Student: The target is a DUF393 domain-containing protein from an Acidobacteriota bacterium.

Target sequence: MLLIAYDGECSLCIRRADWLKRQDTQAQLMLFPLQHPELVRMAPELAGRKLHGQVHGMDLTTREVFIAEELLRPLLRALPRWAWLTPFLLIPGLRSWIGRWFLSKT

Starting minibinder: DYYYLKKKAEKIKDEVKKEGLKFDSFVEWGSKDQLDLIFLAATEKDGKKIKNFLKKKYPKALIKLNRRKAPKSVPGRKEEWLVVIRLQ

The predicted pose of the binder on its target:
């Protein structure tokens, strides 16, 4: 299960989170705004962090933290429809282009 | 309807409590159209009891049991178990 913390004051980030929620057919994502009261209980490693224009996440099984484009691989693994895209992340330019999708707008 | 899903969430939480099933935490997350309820169990056995109870009561719902590594803030515990039920 992958937890993703995003900027709850950013309308674009909210829309991206809503889109990801609709893709999560296996209930493997937890999409919390940074302001969510349960974030400290679920992911104390992310609580109090400043995003610095980047989305943060954590694999709840290992408690490994992922920042920005590092989230692409665990995210694709969590979404069965999209898991087949994982090999394309070996293409450096493509990874950077897709990874920009995870940055906050600031 | 957000109010409807929130009321159903509280009903399910109360049903799990009334059955005497143990969970350390209850978290809800989602939107008006989809709400995930999460019961945090300390052991796989406790998590499986909650999952089996919910499967009997809500057979059409998506229900998952996930293992996670316990946070360092919970000393003496290495693993926790998340029972997820999705309301739509």
């Amino acid at each position: 299960m992958l937890l993703i913390a995003y900027d709850g004051e950013c309308s674009l980030c909210i829309r991206r989170a809503d889109w990801l929620k609709r893709q999560d057919t296996q209930a493997q994502l937890m999409l919390f705004p940074l302001q969510h009261p349960e974030l400290v209980r679920m992911a104390p490693e992310l609580a109090g962090r400043k995003l610095h224009g980047q989305v943060h996440g954590m694999d709840l099984t290992t408690r490994e933290v992922f920042i920005a484009e590092e989230l692409l691989r665990p995210l694709l693994r969590a979404l069965p429809r999209w898991a087949w895209l994982t090999p394309f992340l070996l293409i450096p330019g493509l990874r950077s282009w897709i990874g920009r999708w995870f940055l906050s707008k600031t | 309807d957000y109010y409807y899903l929130k009321k159903k969430a509280e009903k399910i939480k109360d049903e799990v409590k009334k059955e005497g099933l143990k969970f350390d935490s209850f978290v809800e997350w989602g939107s008006k159209d989809q709400l995930d309820l999460i019961f945090l169990a300390a052991t796989e056995k406790d998590g499986k009891k909650i999952k089996n109870f919910l499967k009997k009561k809500y057979p059409k719902a998506l229900i998952k049991l996930n293992r996670r590594k316990a946070p360092k803030s919970v000393p003496g515990r290495k693993e926790e178990w998340l029972v997820v039920i999705r309301l739509q």

Tutor: Every structure and binding outcome here comes from prediction, and none from measurement.

Student: The first step makes two binder mutations, Pro71→Ile in a loop and Glu80→Arg on strand 4. What happens?

Tutor: The pair is disfavored by the calculation, so the starting design remains the running best. Ile71 lies against the target's Pro44 and Arg63, as proline does. Glu80, however, forms a salt bridge with target Arg41, whereas the positively charged Arg80 finds no lasting partner. Losing that bridge is a plausible cause, though this step cannot separate the two mutations.

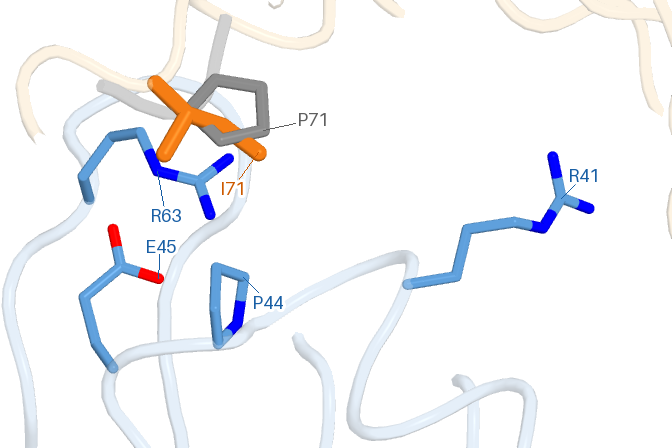
Pro71→Ile, with the old side chain in gray, the new one in orange, and target residues Arg41, Pro44, Glu45 and Arg63 in blue. Dashes in these pictures mark polar contacts in a single prediction; the text counts only contacts that most of the models share.

Student: What about Asn66→Val, on strand 3?

Tutor: It scores about level with the running best and is not kept. Asparagine only grazes the target's Met1 and Gln28, and valine only grazes Met1 and Thr61. A hydrophobic side chain seems to have little to bury here.

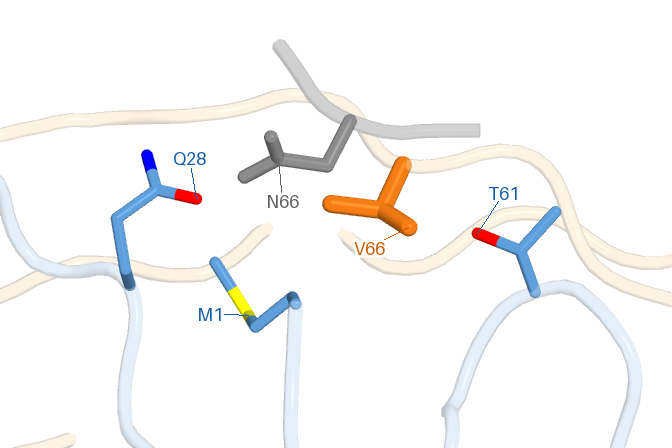
Asn66→Val near target Met1, Gln28 and Thr61.

Student: And Arg68→Gln, further along that strand?

Tutor: This is predicted to boost binding, and it becomes the running best. Arginine touches the target's Met42 and Leu60 and hydrogen-bonds to the Met42 backbone, but it also brings a positive charge close to target Arg41 and Arg63. Neutral glutamine keeps only the Leu60 contact. Relief from repulsion probably outweighs what is lost.

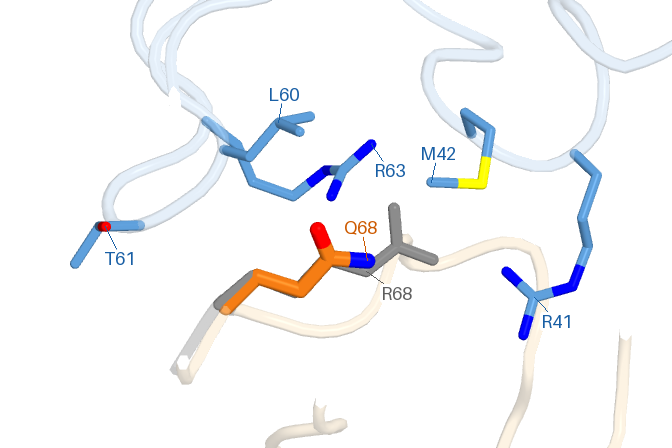
Arg68→Gln among target Arg41, Met42, Leu60, Thr61 and Arg63.

Student: How does Glu28→Asn on strand 1 fare?

Tutor: The predicted result is essentially unchanged, so Glu28 stays. Both side chains merely brush the target's His36, and removing the charge makes no firm new contact at this position.

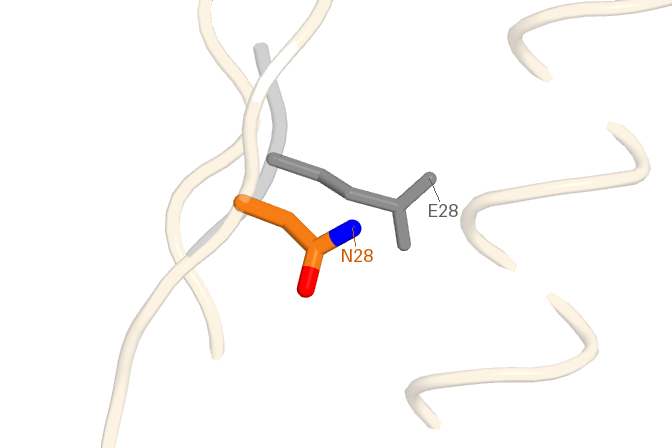
Glu28→Asn, with no target residue close enough to be drawn.

Student: Suppose Leu62→Glu, in a loop, comes with Gln68→Leu?

Tutor: Together they are expected neither to help nor to hurt, and neither is kept. Leu68 adds target Met42 to the existing Leu60 contact, while Glu62 largely gives up leucine's contact with target Gln26. A gain and a loss might cancel, or both might be unimportant.

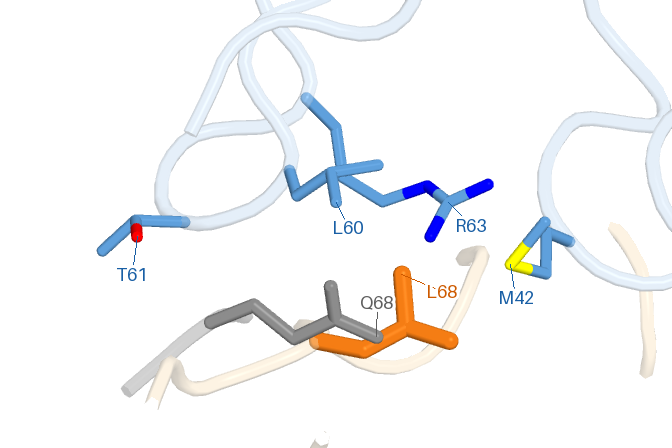
Gln68→Leu beside target Met42, Leu60, Thr61 and Arg63.

Student: What does the loop mutation Ser31→Ala do?

Tutor: It roughly ties with the running best, which keeps its serine. Alanine lacks the hydroxyl group, and the hydrogen bond to target Lys21 disappears. Elsewhere, binder Leu40 settles against the target's Arg41 and Met42. The bond appears dispensable, or its loss is offset.

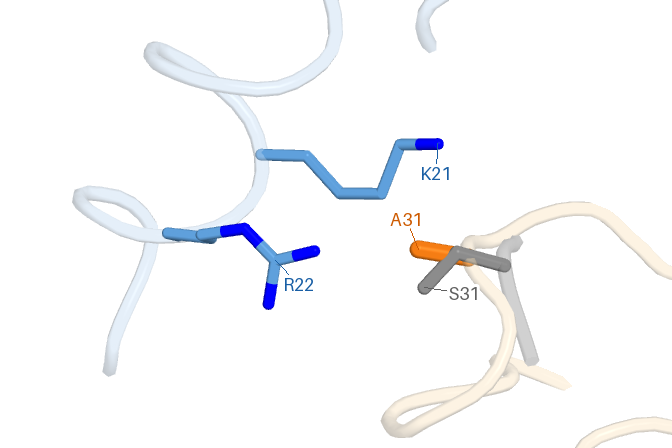
Ser31→Ala near target Lys21 and Arg22.

Student: How about Leu40→Ala on strand 2, together with Gln68→Val?

Tutor: The calculation has no real preference, so both are left behind. Position 40 hardly reaches target Arg41 with either side chain, so trimming it presumably costs little. Valine meets target Leu60 just as glutamine does, with no evident reward for being more hydrophobic.

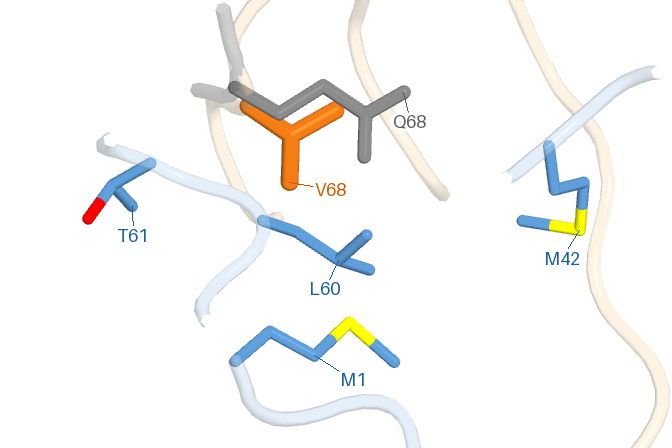
Gln68→Val with target Met1, Met42, Leu60 and Thr61.

Student: What comes of Glu80→Gln by itself?

Tutor: It is predicted to diminish binding, and Glu80 stays. Glutamine has nearly the same shape but no charge. The salt bridge with target Arg41 gives way to a glancing contact with target Arg63. This suggests that the negative charge matters, which also fits the earlier pair containing Glu80→Arg.

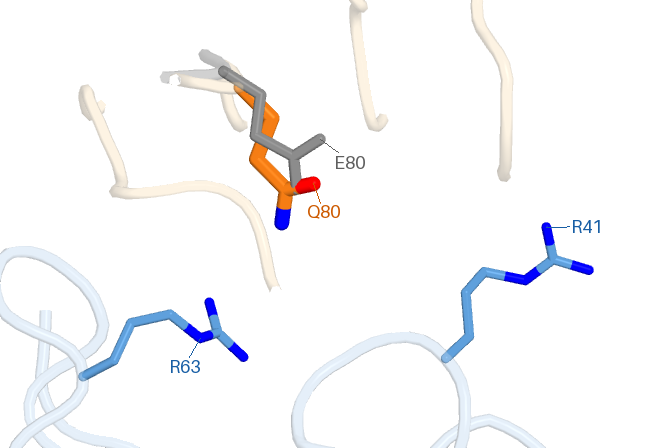
Glu80→Gln near target Arg41 and Arg63.

Student: And Trp29→Phe in a loop, combined with Arg86→Lys on strand 4?

Tutor: That design performs on a par with the running best in silico and is not adopted. Both mutations preserve the general chemistry. Phenylalanine retains tryptophan's contacts with target Lys21, Leu29, Met30 and Phe32, losing Leu31. Lysine still hydrogen-bonds to the backbone of target Asp24, but loses arginine's salt bridge to it and the contact with target Ala27, and sits near the positive Lys21. A new salt bridge from binder Asp36 to that same target lysine may compensate.

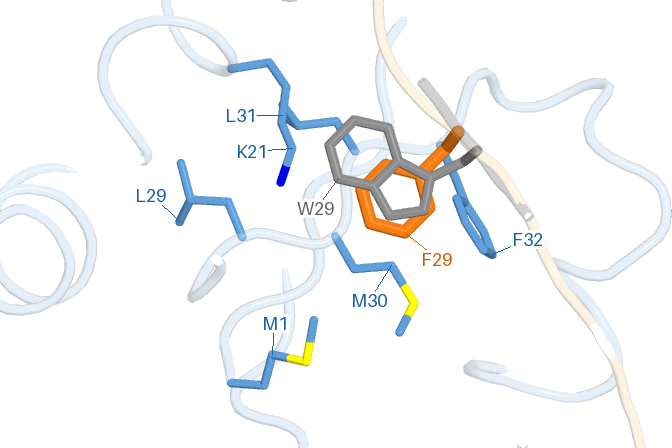
Trp29→Phe with target Lys21, Leu29, Met30, Leu31 and Phe32.

Student: What happens with Arg77→His, in another loop?

Tutor: It scores neither above nor below the running best to any clear degree, so arginine remains. Arg77 lies near the like charge of target Arg41, while histidine has no consistent partner. Removing a possible repulsion is evidently not always enough.

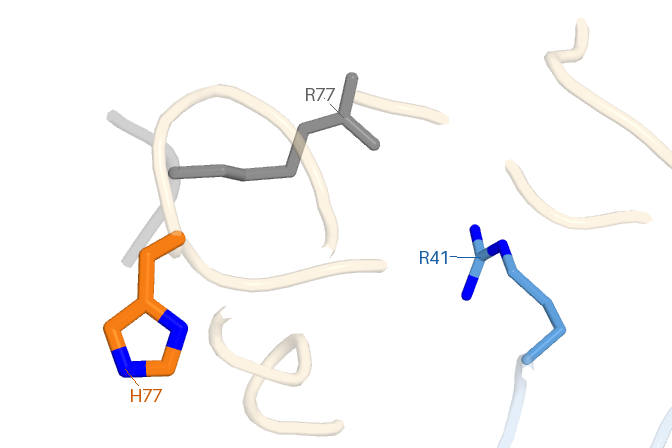
Arg77→His near target Arg41.

Student: What if Glu28→Asn is paired with Gln68→Met?

Tutor: The pair outperforms the running best in silico, and both mutations are carried forward. The local contacts hardly explain it: position 28 still skims target His36, and position 68 still rests on target Leu60. Elsewhere, binder Asp24 gains a salt bridge to target Arg41, binder Val27 reaches His36, and binder Trp29 hydrogen-bonds to target Tyr6. Since Glu28→Asn alone is neutral, the gain likely needs the flexible, nonpolar methionine, either by itself or with the asparagine.

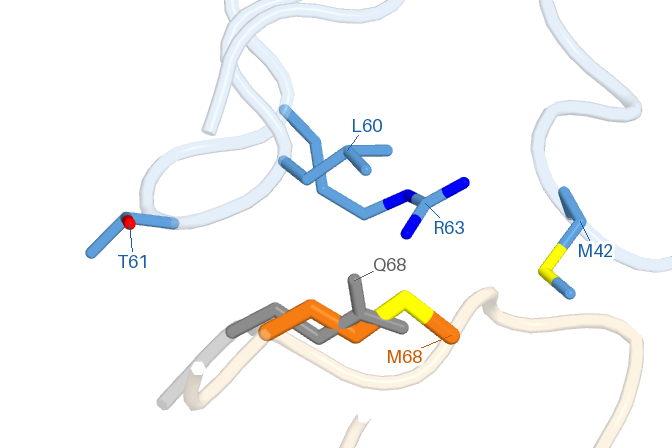
Gln68→Met beside target Met42, Leu60, Thr61 and Arg63.

Student: How does Lys72→Ala compare?

Tutor: Predicted binding holds steady, and the mutation is not retained. Neither side chain at this loop position engages the target in a sustained way, so there is little to gain or lose.

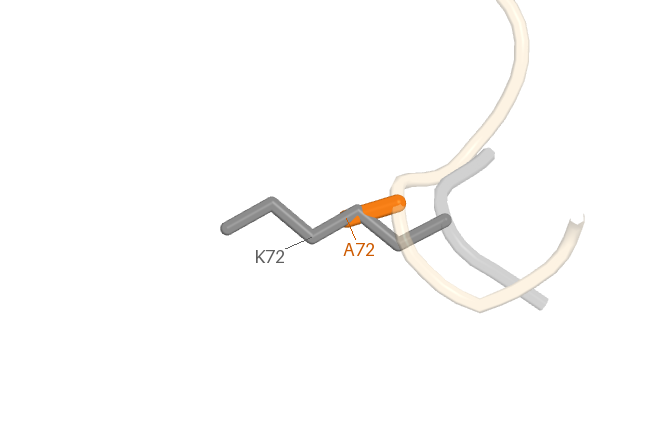
Lys72→Ala, with no target residue near enough to appear.

Student: And reversing a charge with Arg86→Glu?

Tutor: That is expected to hurt, so Arg86 stays. Arginine gives target Asp24 both a salt bridge and a hydrogen bond to its backbone. Glutamate loses both and sets a negative charge beside that aspartate. It keeps the contact with target Ala27 and gains a salt bridge to target Lys21, but this apparently does not repay the loss.

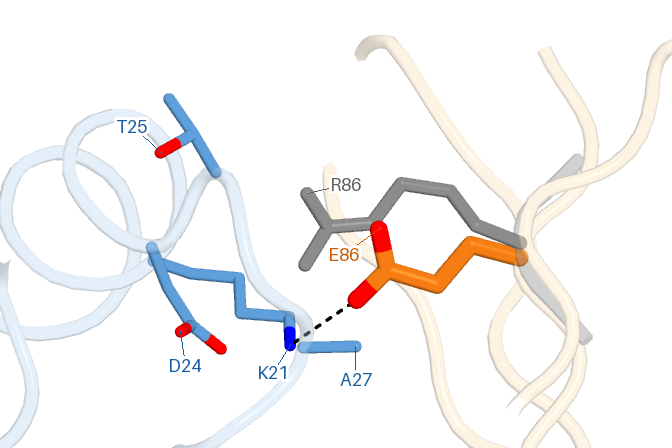
Arg86→Glu among target Lys21, Asp24, Thr25 and Ala27.

Student: What about Ser25→Glu, on strand 1?

Tutor: The calculation rates it about even, and serine is retained. A hydrogen bond to target Glu38 is replaced by two neighboring negative charges. The glutamate does lie against target Arg41, but binder Asp24 loses its salt bridge there. It looks like an exchange of contacts without net benefit.

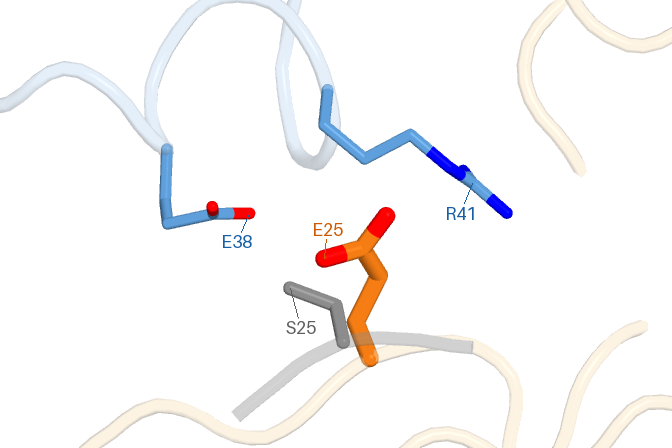
Ser25→Glu near target Glu38 and Arg41.

Student: What does Trp29→Ser do?

Tutor: It is favored by the calculation and joins the running best. Tryptophan touches the target's Tyr6, Ala17, Lys21 and Leu31 and hydrogen-bonds to Tyr6, whereas serine makes no stable contact. The likely explanation lies on strand 1, where binder Phe26 now meets target Met30, Phe32 and Glu38, while binder Val27 leaves Phe32 and His36. Removing the bulky ring may let the strand sit differently and present Phe26 to this largely hydrophobic patch.

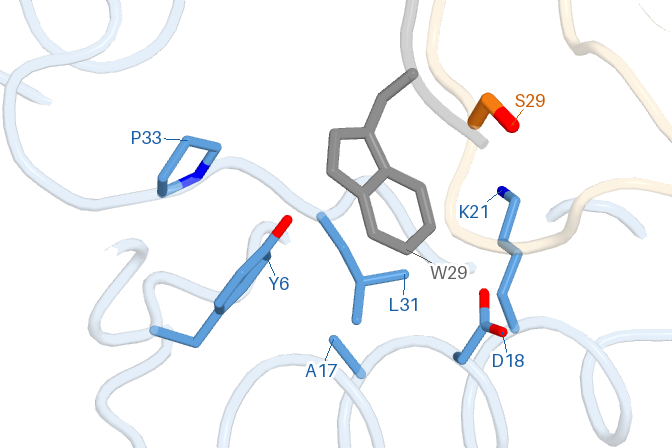
Trp29→Ser with target Tyr6, Ala17, Asp18, Lys21, Leu31 and Pro33.

Student: How do Gly30→Ala in that loop and Ile38→Pro on strand 2 fare together?

Tutor: They score below the running best and are dropped. Position 30 stays at the fringe, near target Asp18, and proline touches target Met30 as isoleucine does, so the direct contacts explain little. Proline may disturb the strand's backbone hydrogen bonding, or alanine may restrict the loop. Binder Asn28 also loses contact with target Phe32, but neither mutation can be singled out.

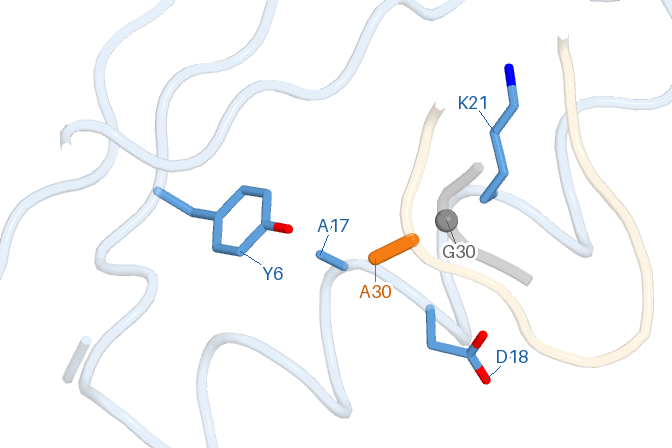
Gly30→Ala near target Tyr6, Ala17, Asp18 and Lys21.

Student: What is the result of Arg77→Gln?

Tutor: No appreciable change in binding is predicted, and Arg77 stays. In the running best, arginine hydrogen-bonds to the backbone of target Arg41 while sitting near its positive charge. Glutamine scarcely reaches that residue, so an attraction and a repulsion vanish together and may balance.

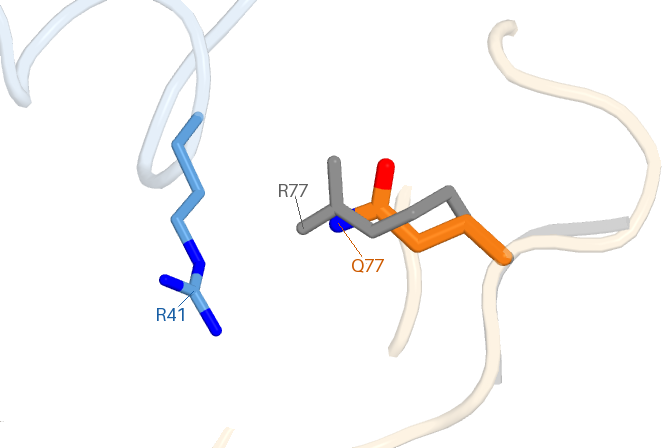
Arg77→Gln beside target Arg41.

Student: And Phe26→Met, on strand 1?

Tutor: It underperforms in silico, so phenylalanine is kept. The ring nestles among the target's Met30, Phe32, Glu38 and Met42, while methionine holds none of them. Binder Val27 returns to Phe32, and binder Asn28 loses its hydrogen bond to the backbone of target Leu31. Being hydrophobic seems insufficient here, and the broad, rigid ring probably anchors this arrangement of the strand.

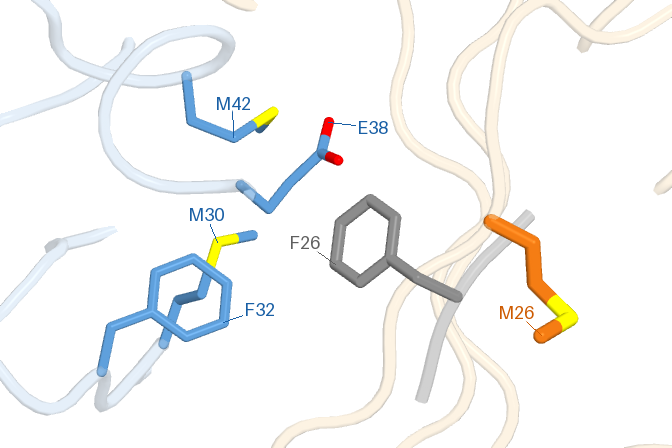
Phe26→Met with target Met30, Phe32, Glu38 and Met42.

Student: Which design is best overall?

Tutor: The one carrying Glu28→Asn, Trp29→Ser and Arg68→Met, the last reached by way of glutamine. It scores far above the starting design, and its interface is predicted with confidence.

Final sequence: DYYYLKKKAEKIKDEVKKEGLKFDSFVNSGSKDQLDLIFLAATEKDGKKIKNFLKKKYPKALIKLNRMKAPKSVPGRKEEWLVVIRLQ

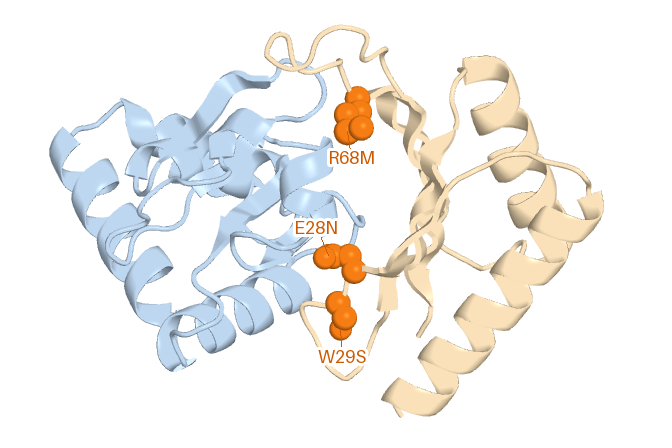
The whole final complex, with the target in pale blue, the binder in pale orange and the side chains that differ from the start as orange spheres.

Student: So what does this target want from a binder?

Tutor: The predictions favor an aromatic ring at binder position 26, covering the target's Met30, Phe32 and Met42. Nearby, binder Ile38 also touches Met30, and binder Asn28 bonds to the backbone of target Leu31. Small serine is preferred to tryptophan at 29, apparently because it lets that ring engage. At 68, beside target Leu60, they favor an uncharged side chain, with methionine in the best combination.

They also favor matched charges around this patch: an acid at binder position 80 for target Arg41, which binder Asp24 also bridges, and a base at 86 for the target's own Asp24. They argue against arginine at 68, removing the charge at 80, an acid at 86, methionine at 26, and the combination of alanine at 30 with proline at 38.